Student: The target is a bacterial ribonuclease P protein component: MKKFALEKQQRIKREAEFKKIMEKGKSYADKYLVVYVLEKSSQINPLTSSSKEVTQEGESRLPRMGLSVSRRIGKAVIRNRIKRWMREVFRLHQSRLKDRMEIILIARSSAKELVDYFEMEKRILHLWGKARIVRN

The starting nanobody, numbered sequentially along its chain, is: QVQLQESGGGLVQPGGSLRLSCAASGSISSIYSMGWYRQAPGKQREPVAISRLGLPDYYAEPVKGRFTISRDNAQNKVYLQMNSLKPEDTAVYYCWLFRYFDPEDSWGQGTQVTVSS

Computed backbone of the complex, before any changes:
Amino acid sequence: MKKFALEKQQRIKREAEFKKIMEKGKSYADKYLVVYVLEKSSQINPLTSSSKEVTQEGESRLPRMGLSVSRRIGKAVIRNRIKRWMREVFRLHQSRLKDRMEIILIARSSAKELVDYFEMEKRILHLWGKARIVRN
Amino acid sequence: QVQLQESGGGLVQPGGSLRLSCAASGSISSIYSMGWYRQAPGKQREPVAISRLGLPDYYAEPVKGRFTISRDNAQNKVYLQMNSLKPEDTAVYYCWLFRYFDPEDSWGQGTQVTVSS
């Protein structure tokens, strides 16, 4: 397995999953981004009726990430560039995240002002630290 | 609160070489990324070469194969070896660093590199 590979199951794409994370998760923001975070283990396991801390899938420990980049930010070239940077930051830094984190990353309209990948990287890492989702 | 001290710029003929140096001092714990940006007259500041702990070095496409970044983590220094210099490399070169989870990065004052015959 590649050191920085992003597995298909790590991508959040379904509207229902976005809604769940945004409703139950905590949010953090700066001028450019909003991040919603939810720890998967806080969900009731249907095989148990209690809050017992039991995981049934080893792969479910991997962090997952979904993106939202509004058409209001700009043309497709600008939006796709922002998406590529967001995915790359997640891909390269996911090992620093706590287990079972589900993350929705939303670009605010100011995100078009970010001039390179390293600005995006800095902003995301700052918000992850603020959200306390990074391993010690 | 990080102090960046740059050196090594100057005037050089096309095809020549220069080596830039930058030392970081002050609040230097947890430095993640160190490297170099440049700004040519009338242009936006752009990344040139960036060393990131635990990741491959970044090079801007126009400098690949000609420039080499190196980093001394024990002394918090970063170097840029610039070979086969071209007139389009003429710019002010800025040392830059970013500490983990710090909302602010740090910039040097810049050093002029001029490539002209």

How does it sit?

Tutor: The structures and binding effects here all come from computed models of the complex, not measurements. The binder's Pro47, Ile50, Arg52 and Tyr58 surround target Phe118, while its Tyr32 and Arg52 make polar contacts with target Glu121. CDR3 lies along the target's helical stretch from Lys122 to Gly129.

Student: What do Y100W and E104D do?

Tutor: The predicted effect is neutral, so the start remains our reference. Binder Trp100 still leans on target Arg96, trading tyrosine's hydrogen bond there for contact with Leu125. Binder position 104 makes no lasting contact either way.

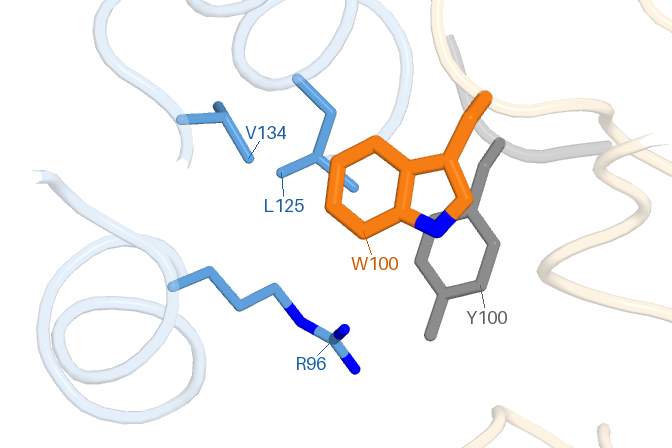
Y100W beside target Arg96, Leu125 and Val134, with the old side chain gray, the new orange and the target blue. Only one of the repeated predictions is pictured each time, with dashes for its possible hydrogen bonds; the description keeps to bonds found in a majority of the models.

Student: And R52W with F98W?

Tutor: Strongly negative in prediction, with no reliable placement of the mutant. Tryptophan cannot keep binder Arg52's salt bridge to target Glu121, and extra bulk may crowd target Lys122 and Leu125. Either substitution could be responsible.

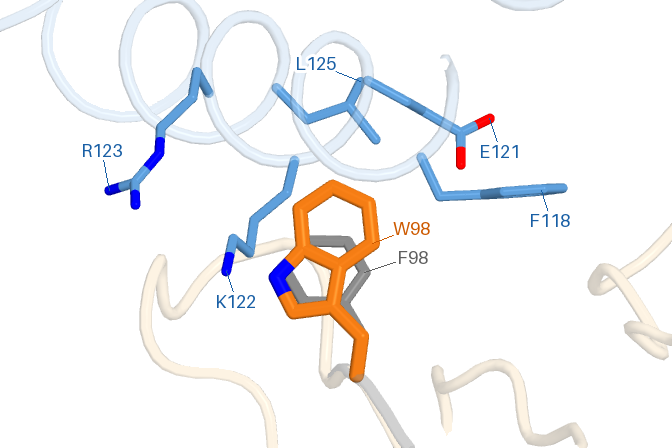
F98W overlaid on the reference pose, near target Phe118, Lys122 and Leu125.

Student: What about Y100W with F101Y?

Tutor: The predicted effect is positive, making this the reference. Binder Trp100 again reaches target Leu125. Binder Tyr101 keeps phenylalanine's contacts with target Leu125, Gly129 and Val134, and the backbone hydrogen bond to His126. These similar contacts leave the gain unexplained.

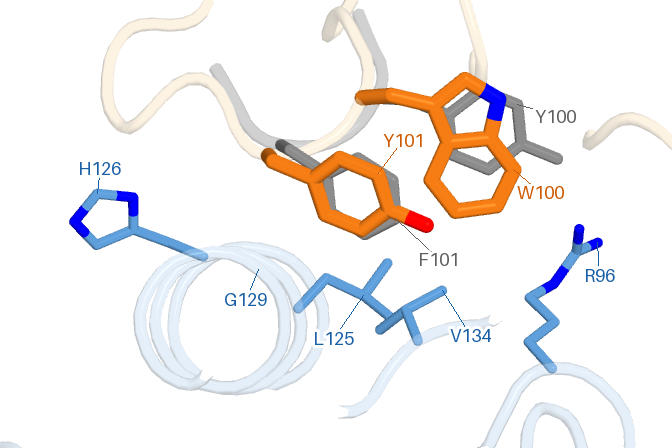
F101Y and Y100W with target Arg96, Leu125, His126, Gly129 and Val134.

Student: Y58I and F98L?

Tutor: They have a large negative predicted effect, and no dependable pose emerges. Branched side chains replace the rings that met target Phe118, Lys122 and Leu125. Being hydrophobic is apparently insufficient at one or both positions.

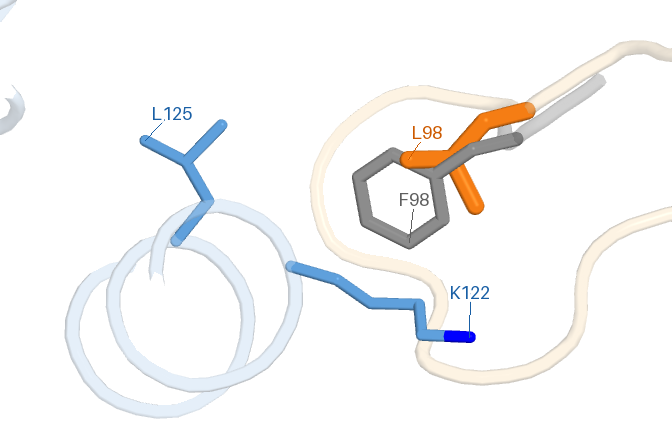
F98L beside target Lys122 and Leu125.

Student: How about Y101H with D105Q?

Tutor: The prediction is negative. The smaller binder His101 retains only target Gly129, and uncharged binder Gln105 touches target Lys122 without aspartate's salt bridge. Binder Tyr32 also loses target Glu121. New contacts elsewhere seem not to compensate.

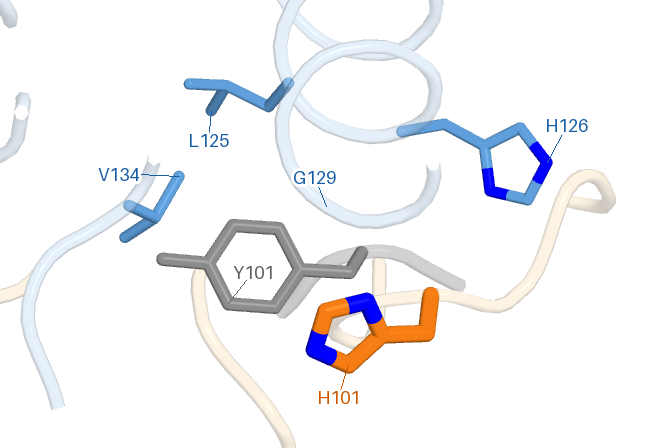
Y101H with target Leu125, His126, Gly129 and Val134.

Student: And Y101F with D102S?

Tutor: Essentially no change is predicted, and the reference stays. Binder Phe101 makes the same contacts as tyrosine, while Ser102 grazes target Lys122, as aspartate did, and also His126.

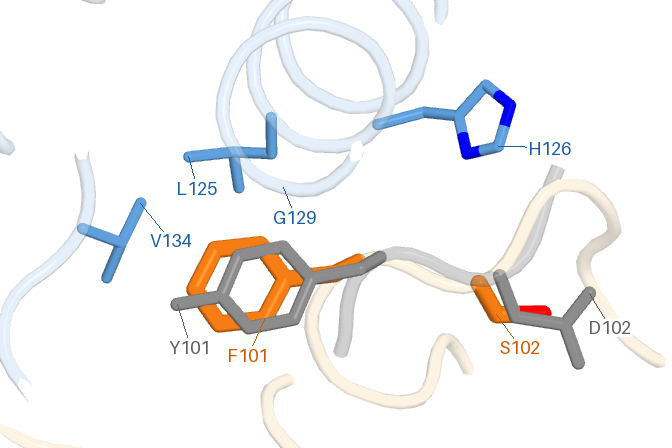
Y101F and D102S with target Leu125, His126, Gly129 and Val134.

Student: What happens with Y58F and F98P?

Tutor: This mutant's predicted effect is negative. Binder Phe58 still meets target Phe118, but Pro98 keeps only target Lys122, and binder Tyr101 loses its hold on target Leu125, His126 and Val134. Proline's constrained backbone may reshape CDR3.

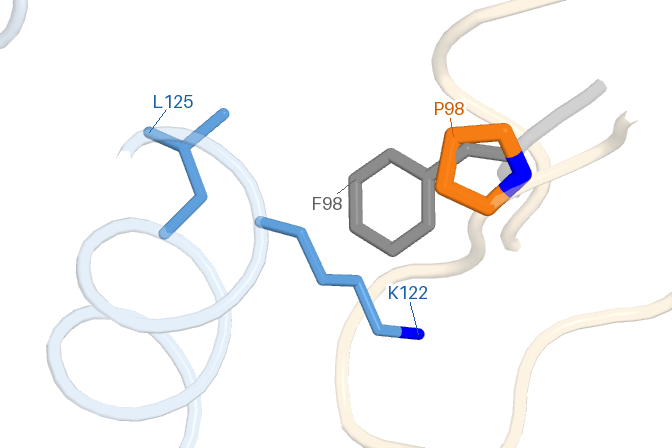
F98P beside target Lys122 and Leu125.

Student: D102S alone?

Tutor: It comes out positive in prediction and joins the reference. Binder Ser102 only brushes the target, but binder Asp105 no longer sits close to target Glu119, perhaps easing repulsion. This mutant differs from the Y101F, D102S mutant only in keeping Tyr101, suggesting that tyrosine is preferable there.

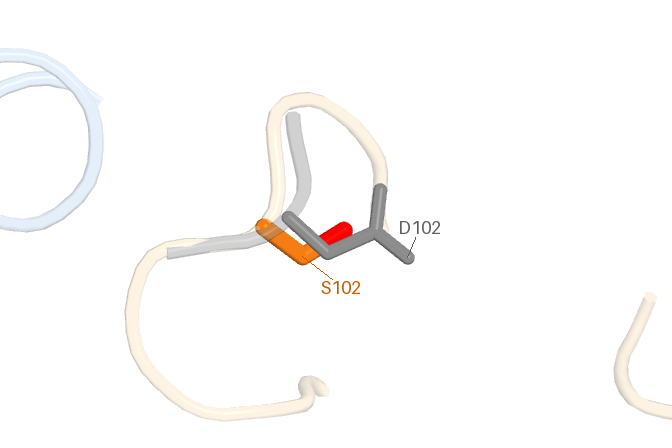
D102S, with no target residue near enough to draw.

Student: Y32P together with F98R?

Tutor: The predicted effect is sharply negative, leaving no trustworthy pose. Proline cannot supply binder Tyr32's hydrogen bonds to target His93 and Glu121, and arginine would bring positive charge near target Lys122. Either could hurt.

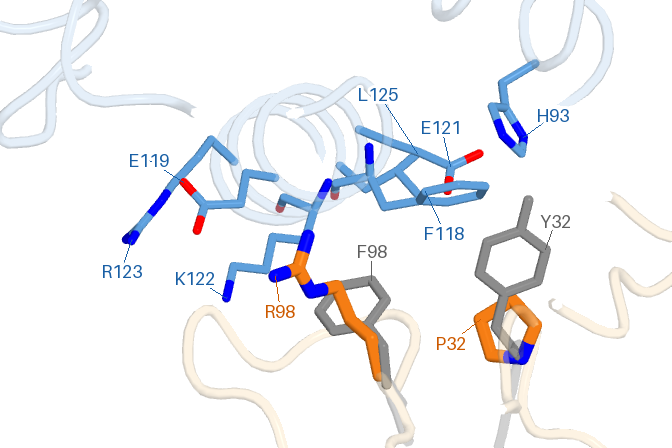
F98R and Y32P overlaid on the reference pose, near target His93, Glu121, Lys122 and Leu125.

Student: And Y101S with D105R?

Tutor: Another large negative prediction, again without a settled placement. Serine removes the ring covering target Leu125, Gly129 and Val134, while arginine reverses the charge facing target Lys122.

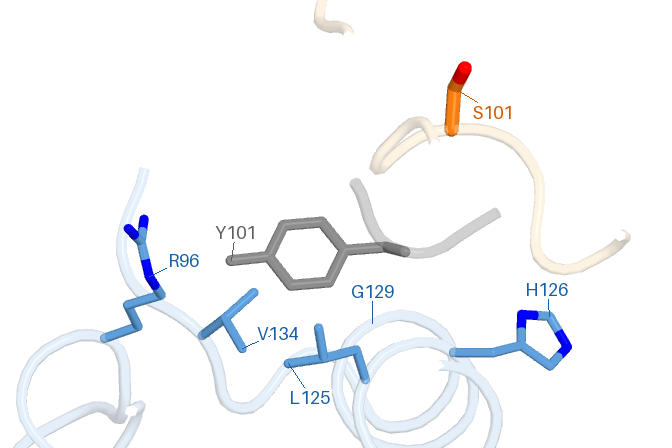
Y101S overlaid on the reference pose, near target Leu125, His126, Gly129 and Val134.

Student: What does D105R do by itself?

Tutor: Even alone, its predicted effect is strongly negative. Binder Arg105 gains a salt bridge to target Glu119, but puts like charge beside Lys122, aspartate's former partner. Binder Tyr32 loses target Glu121 too. One salt bridge apparently cannot stand in for the other.

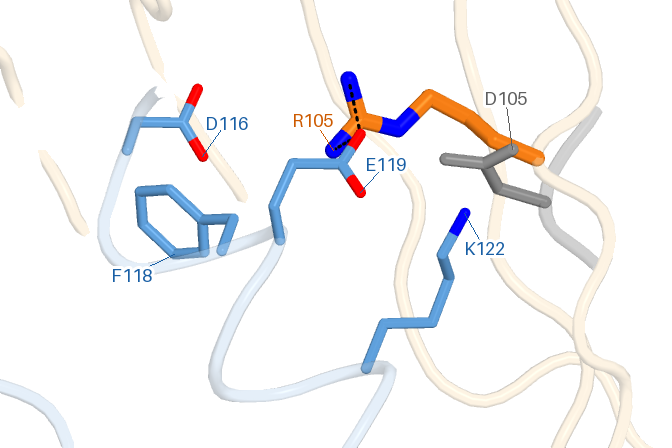
D105R among target Asp116, Phe118, Glu119 and Lys122.

Student: I28T with Y101F?

Tutor: Negative, by the prediction. Binder position 28 has no stable contact before or after, and Phe101 keeps tyrosine's partners. However, binder Phe98 loses target Leu125, and binder Trp100 loses target His93. That fits a preference for tyrosine, though I28T may contribute.

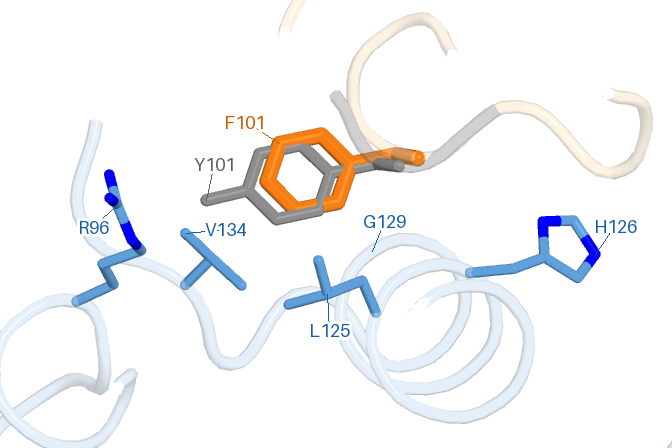
Y101F with target Arg96, Leu125, His126, Gly129 and Val134.

Student: And Y58F alone?

Tutor: The predicted effect is neutral, so tyrosine stays. Either ring rests against target Phe118, so the hydroxyl seems dispensable. This also points toward proline as the problem in the Y58F, F98P mutant.

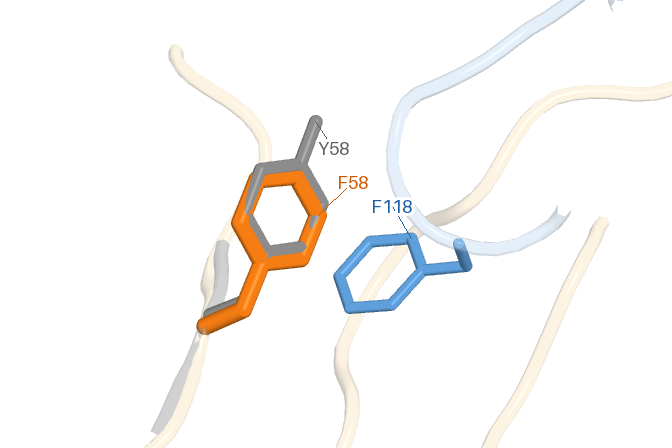
Y58F beside target Phe118.

Student: What about F98T with E104D?

Tutor: The pair has a positive predicted effect and is carried forward. Binder Thr98 gives up phenylalanine's packing on target Lys122 and Leu125, and, like Asp104, merely skims Lys122. Binder Trp100 loses target His93 and Leu125, but binder Tyr37 and Trp96 gain packing against target Asp116 and Phe118, respectively. The interface may be settling differently, though neither substitution can be credited alone.

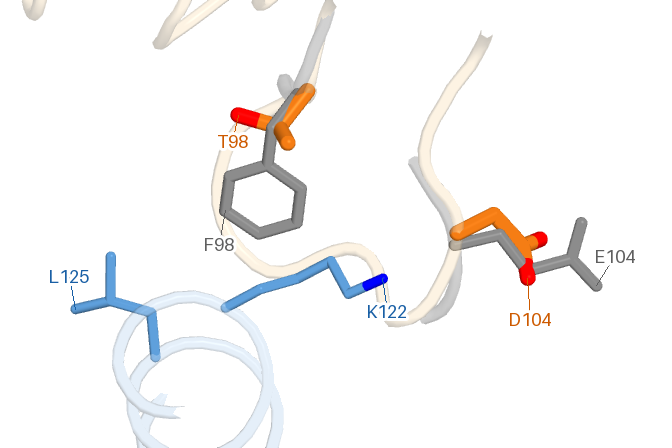
F98T and E104D near target Lys122 and Leu125.

Student: And Y32F with Y58W?

Tutor: The prediction is about unchanged, and the reference stands. Binder Phe32 loses the hydrogen bonds but still lies against target His93, Glu121 and Leu125, while binder Trp58 keeps target Phe118. Ring packing may matter most at both positions, unless opposing effects cancel.

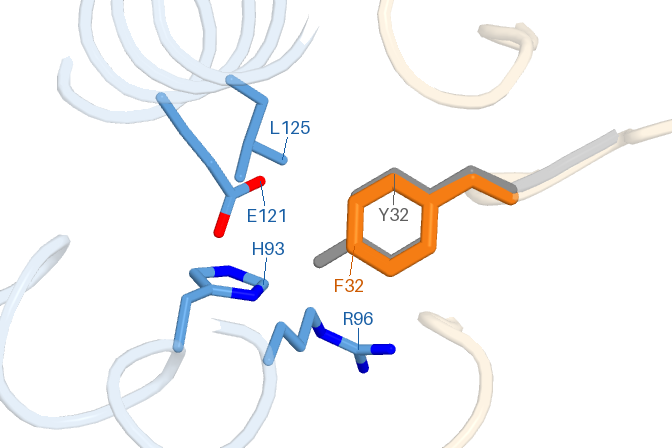
Y32F with target His93, Arg96, Glu121 and Leu125.

Student: Which design comes out best?

Tutor: The one carrying F98T, Y100W, F101Y, D102S and E104D. It has a confidently modelled interface and is predicted to be far better than the start: QVQLQESGGGLVQPGGSLRLSCAASGSISSIYSMGWYRQAPGKQREPVAISRLGLPDYYAEPVKGRFTISRDNAQNKVYLQMNSLKPEDTAVYYCWLTRWYSPDDSWGQGTQVTVSS

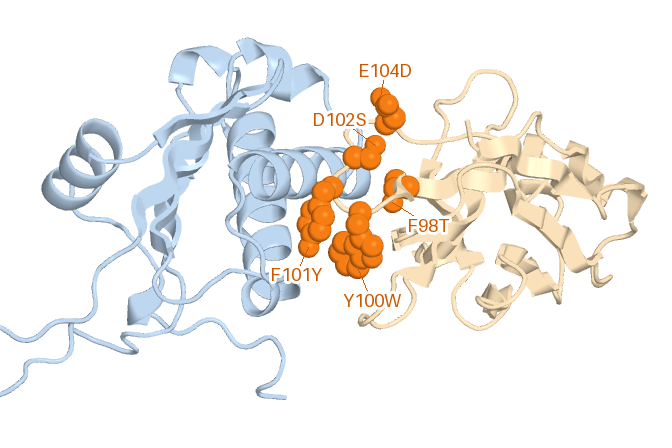
The whole final complex, with the target pale blue, the binder pale orange and the substituted side chains as orange spheres.

Student: So what does this target want from a binder?

Tutor: The predictions favor enclosing target Phe118 with binder Pro47, Ile50, Arg52, Trp96 and an aromatic residue at 58. They favor a ring at binder position 32 against target His93 and Glu121, and tyrosine at binder position 101 over target Leu125, Gly129 and Val134, with neighboring Trp100 against target Arg96. The favored charge pairs are binder Asp105 with target Lys122 and, less directly tested, binder Arg52 with target Glu121.

In the binder, serine is preferred to aspartate at 102, and 98 need not be aromatic, since threonine does well alongside Asp104. The clearest thing to avoid is arginine at 105. Paired substitutions also argue for caution with smaller side chains at 101, proline at 32 or 98, and tryptophan, leucine or arginine at 98.